Nanobody variants against a DUF3060 protein

The target was a DUF3060 domain-containing protein from the Brucella/Ochrobactrum group, and the sequence used may represent one domain of it. The site was a patch of strands and adjoining loops, where glycines and aliphatic side chains lay among glutamates, a tyrosine and a histidine.

The target sequence was: MLKIALLAGSLTLLAAPSSFADEQTIEGVGLGREITCTSGDVGIYGAENNVKLKGECGHVTIHGVSHTVTFENARKLSVSGTDNTVSGGATQNLIVEVSNNQVTATLKKGTDPSILEVSGAENIVNVKVDGPSQFDVSGANHQVTWSLAGGSAEPTISISGADNDVTKAE

The starting binder was this 118-residue nanobody: EVQLVESGGGLVQPGGSLTLSCAASGFTEGISPMAWYRQAPGKKRELVAGINTDGSTVYMDSVKGRFTISRDNAKNSVYLQMNSLRAEDTAVYYCAALSYLGGFKFYWGQGTLVTVSS

Co-folded model of the target and the binder:
Amino acid sequence: MLKIALLAGSLTLLAAPSSFADEQTIEGVGLGREITCTSGDVGIYGAENNVKLKGECGHVTIHGVSHTVTFENARKLSVSGTDNTVSGGATQNLIVEVSNNQVTATLKKGTDPSILEVSGAENIVNVKVDGPSQFDVSGANHQVTWSLAGGSAEPTISISGADNDVTKAE
Amino acid sequence: EVQLVESGGGLVQPGGSLTLSCAASGFTEGISPMAWYRQAPGKKRELVAGINTDGSTVYMDSVKGRFTISRDNAKNSVYLQMNSLRAEDTAVYYCAALSYLGGFKFYWGQGTLVTVSS
Repeated sequence: MLKIALLAGSLTLLAAPSSFADEQTIEGVGLGREITCTSGDVGIYGAENNVKLKGECGHVTIHGVSHTVTFENARKLSVSGTDNTVSGGATQNLIVEVSNNQVTATLKKGTDPSILEVSGAENIVNVKVDGPSQFDVSGANHQVTWSLAGGSAEPTISISGADNDVTKAE
Repeated sequence: EVQLVESGGGLVQPGGSLTLSCAASGFTEGISPMAWYRQAPGKKRELVAGINTDGSTVYMDSVKGRFTISRDNAKNSVYLQMNSLRAEDTAVYYCAALSYLGGFKFYWGQGTLVTVSS
């Protein structure tokens, strides 16, 4: 007497471990926050938020109107919106777009040359260049001022559009 | 399409009161942070009061204690109760809302005029 049990082989496919790219997110109006990064990403969305970023952040996204943000280190810093003020330490990649943003940072290479991209209109960007870098400035009426950390190579600069002022400071 | 409709502006004497209302429609995510801004002639538009989805509020210093922002989540509406009005409160008041879907977008109403004059 042989009972053949047909196991319906449901191989439960275990979902592959998902790596959440956790972003600490600040979403609101007029929020004040201090965030300590440990390599994670930070997103700042809305209006009138005042944020102090400490430590080493991954990708910092600043999107909206009239945010005030300080940071120490970010792998990438993206500023998108209007009238945002961002100042701080070092980033490898800096993207500034839309309008009337004011950004001050050090461009410091990682494995690759650092990148500055400025587009839109009337952005004011002040950078200290520490290592090889590339600038791409497009759009209209931007003011980009740059200086060199000692011994750094001058950036490779591409300018298009209208009335953009890209100037080495002394 | 997100639409914001303000009402309640008008002429009022110093020390008087007004209530501004803003109805929001077209949000697919339900509740969003909302705010009142104002712009006086020759000045930049400035945040007057904001209310976040968790109910937390922010006020500019010059209106604290005189203005109160509130919301009705069922109506997707925001209100600004303005008391003890002063001449310097004269401005066009704009309702604003932040939409989180499809990226973060900031939406403005058409504005309602508040005039404080004797």

Nothing was measured in a lab, so every structure and outcome here is a computed prediction. Numbering runs sequentially along each chain and follows no antibody scheme.

On the target, T25, E27, G28, V29, Y45 and H63 lay in strands, and G30, L31, G46, A47, E48 and V65 lay in loops. The nanobody approached them with its binding loops, CDR1, CDR2 and CDR3, and part of its framework. A script chose the swaps, and each variant was built on and ranked against the incumbent, the best design so far.

With P33G/V58A/F106Y installed, the nanobody was predicted to be an inferior binder. In the starting design, P33 in CDR1 rested on target G28, V58 in CDR2 on target V29 and G30, and F106 in CDR3 on target A47 and V65. The variant could not be placed reliably, so its contacts were unknown. Trimming two side chains and adding a hydroxyl beside a nonpolar patch may have cost hydrophobic packing.

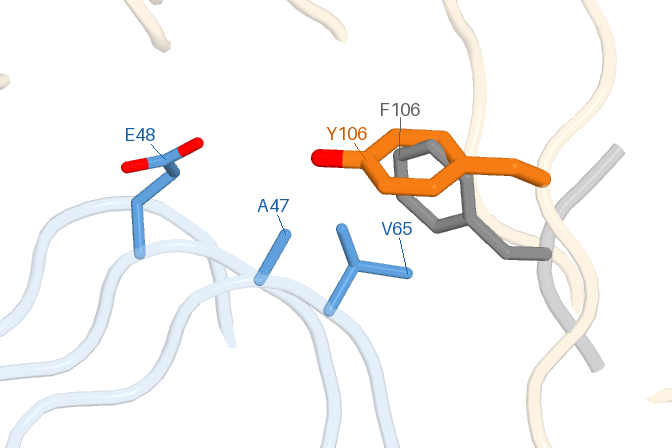
F106Y is shown beside target A47, E48 and V65, with the old side chain gray, the new one orange and target residues blue. Each close-up shows one of several predicted models, with close polar atoms joined by dashes; the description keeps to bonds found in a majority of the models.

Against the target, P33H/L98E/F104K made for a worse binder in the prediction, with no dependable pose. Binder P33 had met target G28, while in CDR3, L98 had lain against target G46 and F104 against target E27, Y45 and H63. Charged groups are costly to bury without a well-placed partner, which may have counted against the glutamate and lysine.

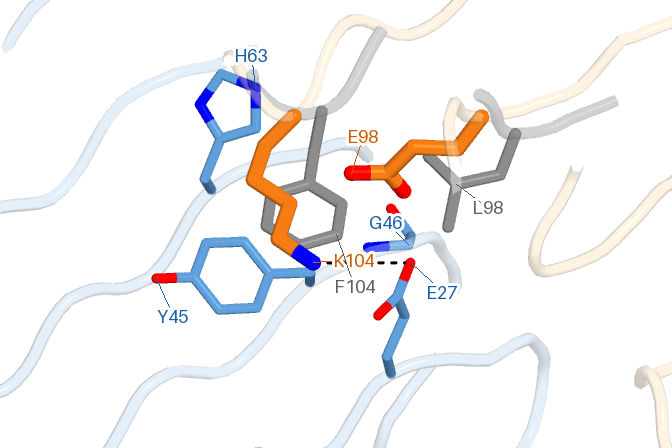
F104K and L98E are shown with target E27, Y45, G46 and H63.

The computed outcome of G50Y/F104V/F106V was a greatly destabilized complex, whose geometry was uncertain. Binder G50 in CDR2 had only grazed target V29, and a tyrosine may have found no room there. The valines also removed the CDR3 rings that had reached target Y45, H63, A47 and V65. The starting design remained the incumbent.

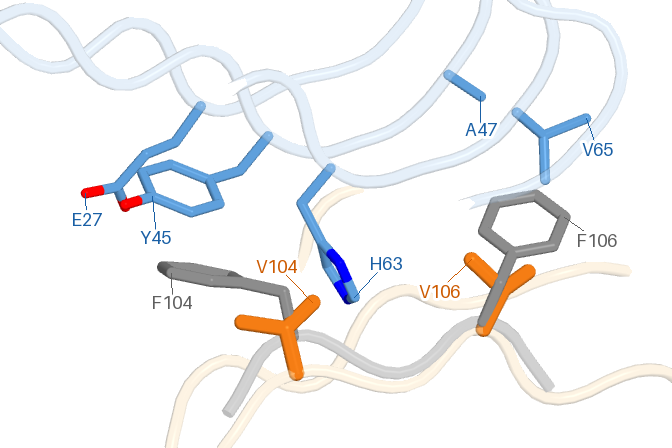
F104V and F106V are laid onto the earlier design's pose, near target E27, Y45, A47, H63 and V65.

Where E29V/F104Y/K105S was made, predicted affinity climbed, and this variant became the incumbent. Binder Y104 kept the phenylalanine's packing against target E27, Y45 and H63, along with its backbone hydrogen bond to H63. Binder position 29 in CDR1 had no stable contact before or after, and S105 in CDR3 merely brushed target H63, where the lysine had lacked a steady partner. These small differences did not explain the gain.

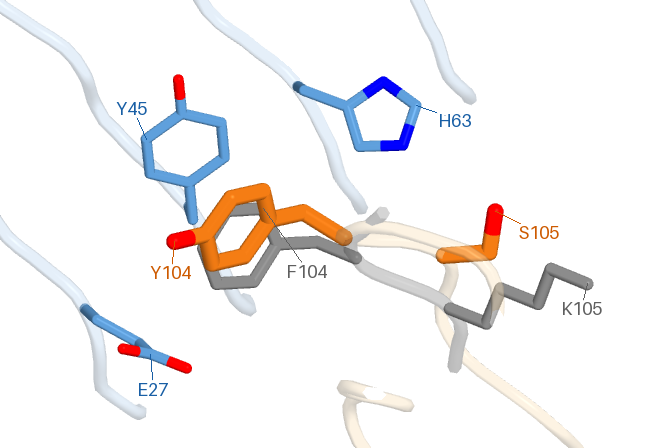
F104Y and K105S are shown beside target E27, Y45 and H63.

With S32N/V58T/L98V installed, the design was expected to bind less well, and it was set aside. Binder T58 made a hydrogen bond to the backbone of target G30 but gave up the valine's contact with target V29. The pose shifted, and target G46 gained packing from binder V98 while losing it from F106. Position 32 in CDR1 stayed out of steady contact. The new hydrogen bond apparently did not repay the rearrangement.

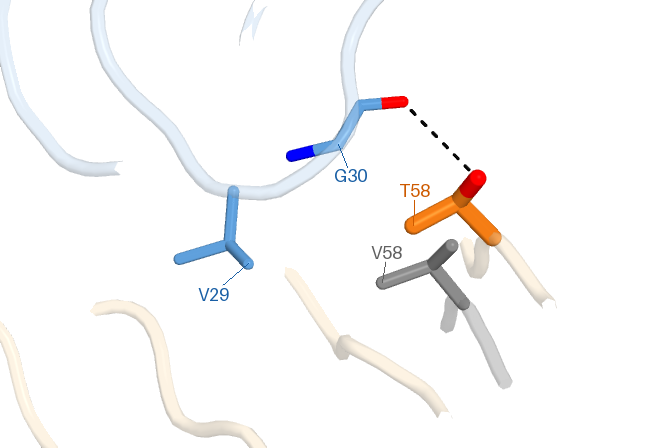
V58T is shown next to target V29 and G30.

Against the target, P33V/V58T/S105D made for a better predicted binder, and all three swaps were carried forward. Binder V33 kept the proline's contacts with target E27 and G28 and extended them to V29. This time T58 lay against both target V29 and G30, and D105 formed a hydrogen bond to target H63. The added contacts may have outweighed the loss of Y104's backbone bond to target H63 and of F106's packing against target V65.

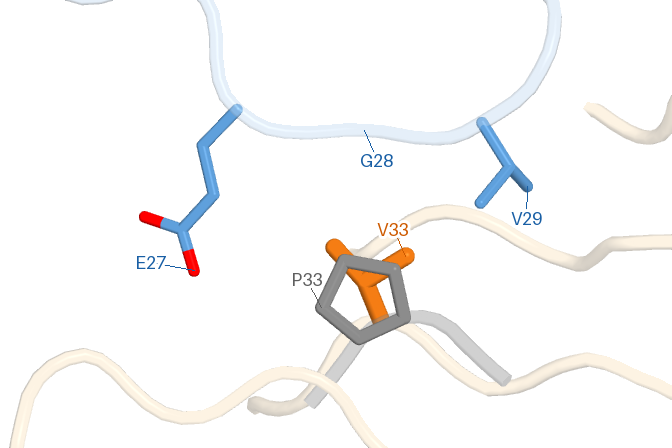
P33V is shown against target E27, G28 and V29.

The modelled outcome of N52E/G103N/D105K was a far less stable complex, with no trustworthy pose. Binder N52 in CDR2 had hydrogen-bonded to the backbone of target V29 and leaned on L31. In CDR3, G103 had skimmed target H63 and D105 had bonded to it. Glutamate lacks asparagine's hydrogen-bond donor and would bring negative charge near target E27, a plausible problem, although the other swaps may have contributed.

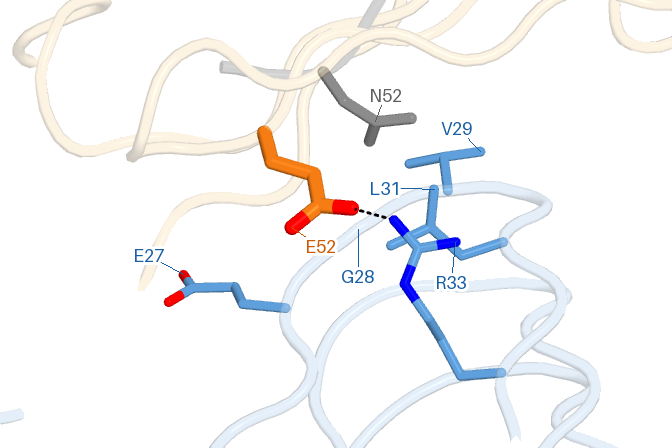
N52E is shown among target E27, G28, V29, L31 and R33.

Where M34W/T58N/D105S was made, predicted affinity fell steeply. Binder N58 held on to target G30 but lost V29, and S105 kept only a glancing contact with target H63. A new hydrogen bond from binder S32 to target E27 did not compensate. Position 34 in CDR1 had no steady target contact either way, but it usually points into a nanobody's core, where tryptophan could have disturbed the loop's support.

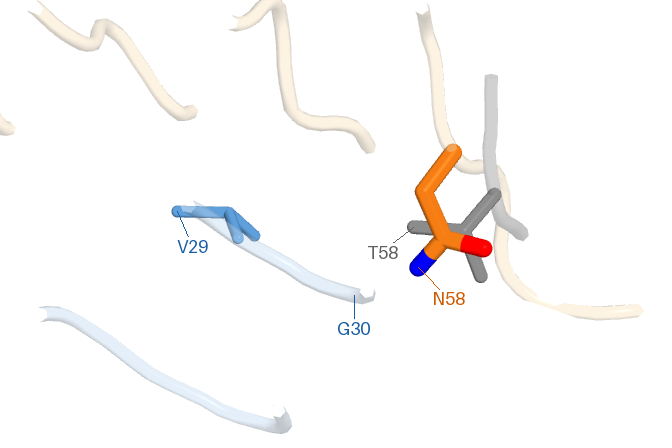
T58N is shown beside target V29 and G30.

With G30S/N52Q/S99V installed, the nanobody came out as an inferior binder in the calculation. Q52 preserved the asparagine's contacts with target V29 and L31, while binder positions 30 in CDR1 and 99 in CDR3 made no lasting contact. Elsewhere, binder A35 reached target V29, L98 reached target Y45, and Y104 bonded to target E27. However, T58 left target V29 and D105 lost its bond to target H63. This mixed exchange offered no clear cause for the decline.

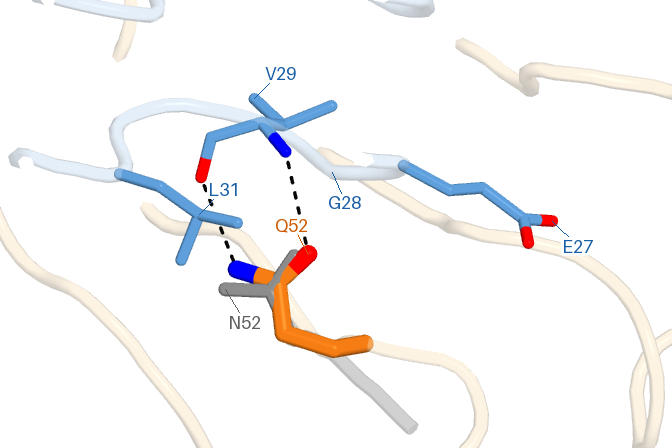
N52Q is shown with target E27, G28, V29 and L31.

Against the target, T58M/G103Q/D105S made for a far worse binder in the model. Like asparagine before it, M58 touched target G30 but not V29, suggesting that a compact, branched side chain fitted there better. Q103 lost the glycine's slight contact with target H63, and S105 lost the aspartate's hydrogen bond. Binder Y104 traded packing against target E27 for H63, F106 regained target V65, and N52 came away from target L31.

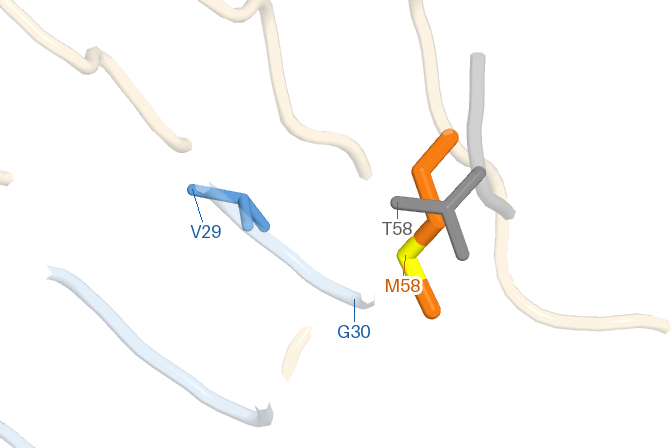
T58M is shown next to target V29 and G30.

The predicted outcome of V33P/T53V/D105S was a destabilized complex, so the incumbent stayed. Restoring proline at binder position 33 removed its contact with target V29, and serine again gave up the bond to target H63. Position 53 in CDR2 had no regular partner with either side chain. The result fitted a preference for valine at 33, without isolating it.

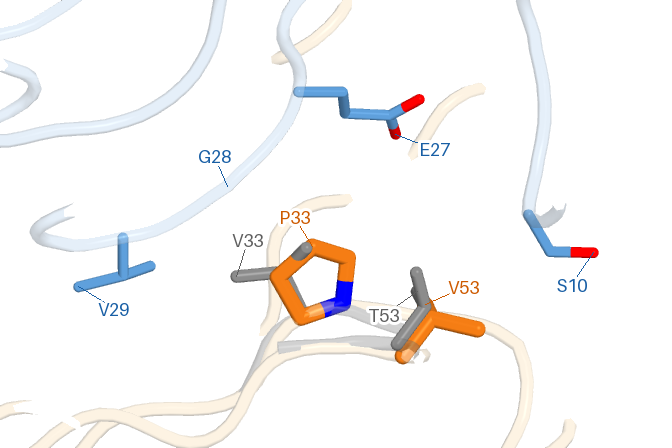
V33P and T53V are shown with the old binder laid onto the new pose, alongside target S10, E27, G28 and V29.

Where T58V/S99V/D105G was made, computed affinity rose, and the variant took over as incumbent. Binder V58 covered target V29 and G30 as threonine had, V99 made no steady contact, and G105 only grazed target H63, so the aspartate's hydrogen bond was dispensable in this combination. The pose shifted: framework Y37 bonded to target E48, L98 reached target Y45, and Y104 reached target T25, while N52 left target L31. The benefit may have come from this reseating of residues that had not themselves been swapped.

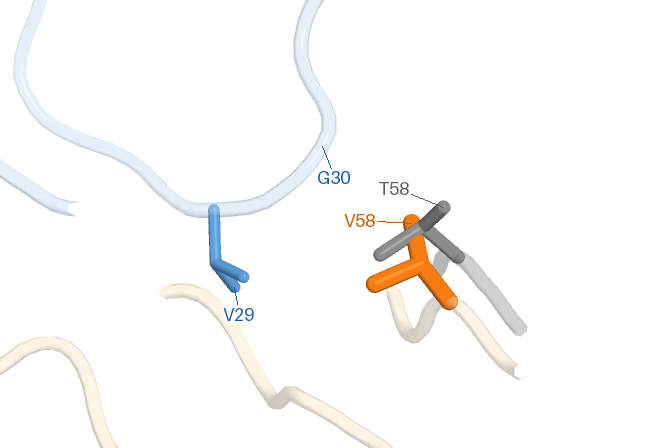
T58V is shown against target V29 and G30.

With V33S/G50E/L98F installed, the binder was predicted to be far inferior and had no reliable placement. Binder V33 had spanned target E27, G28 and V29, and L98 had fitted against target E27, Y45 and G46. Serine offered less nonpolar surface, while phenylalanine may have been too bulky. Glutamate at binder position 50, like the earlier tyrosine, may have crowded target V29.

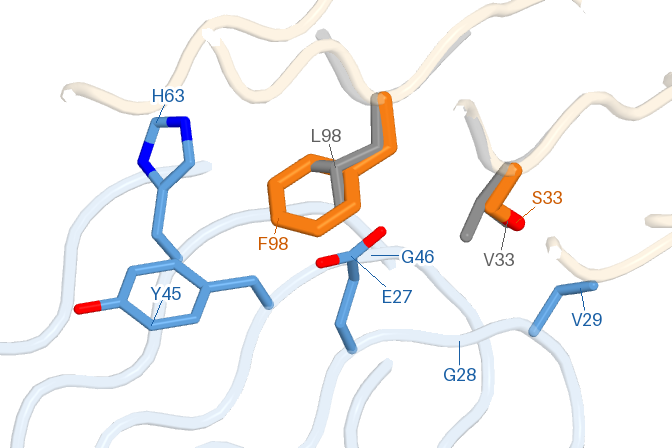
L98F and V33S are laid onto the earlier design's pose, near target E27, G28, V29, Y45, G46 and H63.

Against the target, N52I/T53A/Y104W made for a much worse predicted binder, whose contacts could not be assigned. An isoleucine side chain could not reproduce N52's hydrogen bond to the backbone of target V29. Binder Y104 had nestled against target T25, E27 and Y45 and bonded to E27, and tryptophan changed both the ring's size and the position of its donor. T53 had only brushed target E27, so its loss seemed a less likely cause.

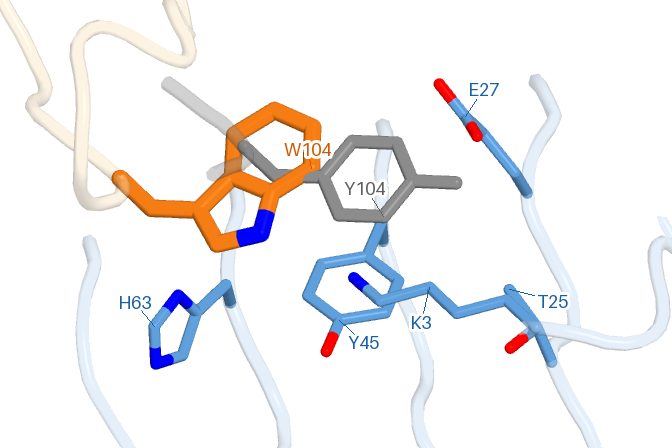
Y104W is shown among target K3, T25, E27, Y45 and H63.

The calculated outcome of N52Y/G105Q/F106L was a severely destabilized complex with no well-defined arrangement. A large ring replaced the small amide that had bonded to target V29, and glutamine added bulk near target H63. Leucine kept binder position 106 hydrophobic but may have covered target G46, A47 and V65 less well than a flat ring.

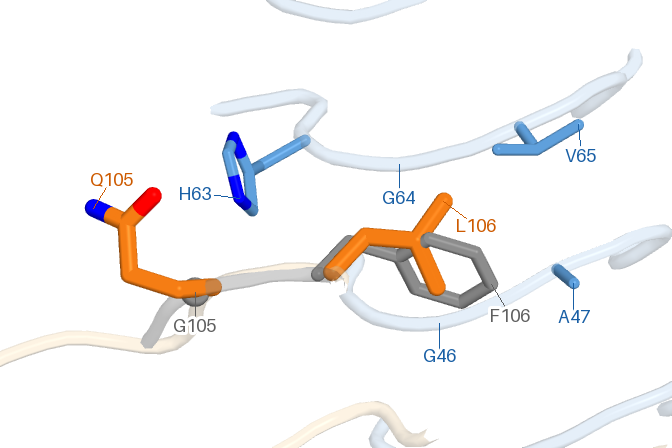
F106L and G105Q are laid onto the earlier design's pose, beside target G46, A47, H63, G64 and V65.

Where V33K/V58F/Y104V was made, expected affinity dropped sharply, and no credible pose emerged. Binder V33 and V58 had both lain against target V29 and a neighbouring glycine, a close approach that probably left little space for lysine or phenylalanine. Valine at 104 meanwhile removed the ring beside target Y45 and the hydroxyl available to target E27.

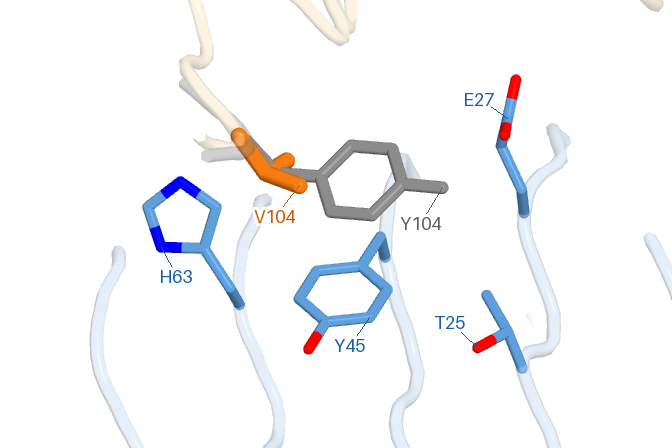
Y104V is laid onto the earlier design's pose, with target T25, E27, Y45 and H63.

With M34F/L98S/F106H installed, the nanobody was modelled as a much poorer binder, again without a secure pose. Binder M34 had made only slight contact with target V29, but L98 and F106 together had covered target E27, Y45, G46, A47 and V65. Making both more polar probably weakened that packing, and the incumbent was retained.

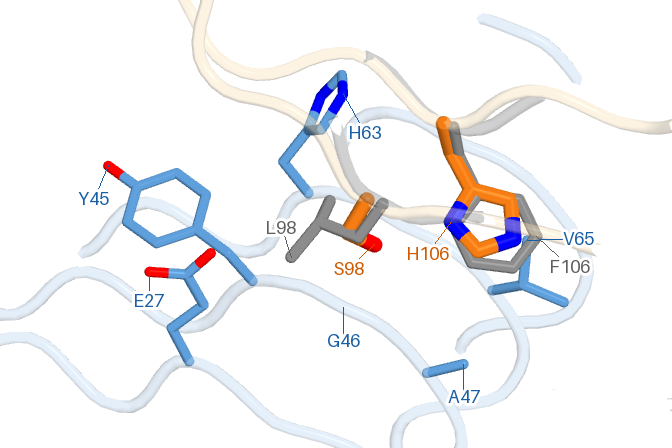
F106H and L98S are shown with target E27, Y45, G46, A47, H63 and V65.

The best design overall was the variant produced by T58V/S99V/D105G, which differed from the start by E29V/P33V/S99V/F104Y/K105G. It ranked far above the starting design, and its interface was predicted with moderate confidence.

Its sequence was: EVQLVESGGGLVQPGGSLTLSCAASGFTVGISVMAWYRQAPGKKRELVAGINTDGSTVYMDSVKGRFTISRDNAKNSVYLQMNSLRAEDTAVYYCAALVYLGGYGFYWGQGTLVTVSS

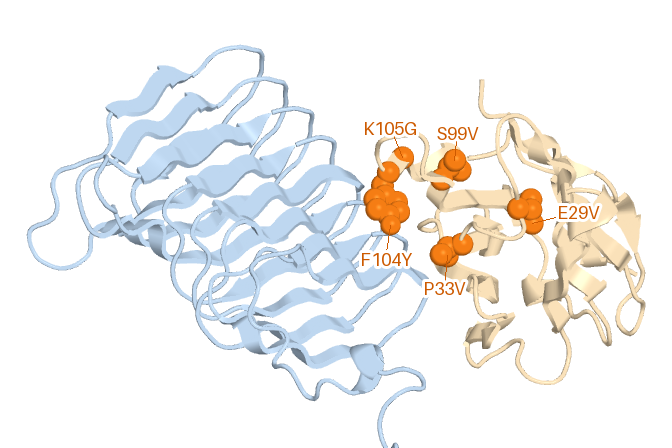
The whole final complex is shown with the target pale blue, the binder pale orange and the side chains that differ from the start as orange spheres.

Because swaps always came in groups, the preferences at single positions remained inferences. Around target V29 and its flanking glycines, the predictions favored compact, branched side chains: valine at binder position 33, and valine or threonine at 58. They also favored keeping glycine at 50 and asparagine at 52, which bonded to the target backbone. The framework contributed too, with Y37 bonding to target E48, L47 lying against target V29 and E48, and W108 against target V65, although these positions were never varied.

In CDR3, the predictions favored leucine at 98 against target Y45 and G46, tyrosine at 104 for packing and a hydrogen bond to target E27, and phenylalanine at 106 over target G46, A47 and V65. Binder position 105 did not need a hydrogen bond to target H63. What the predictions disfavored were combinations that put charge or extra bulk at 33, 50 or 58, replaced N52, made 98 polar, or removed the aromatic rings at 104 and 106.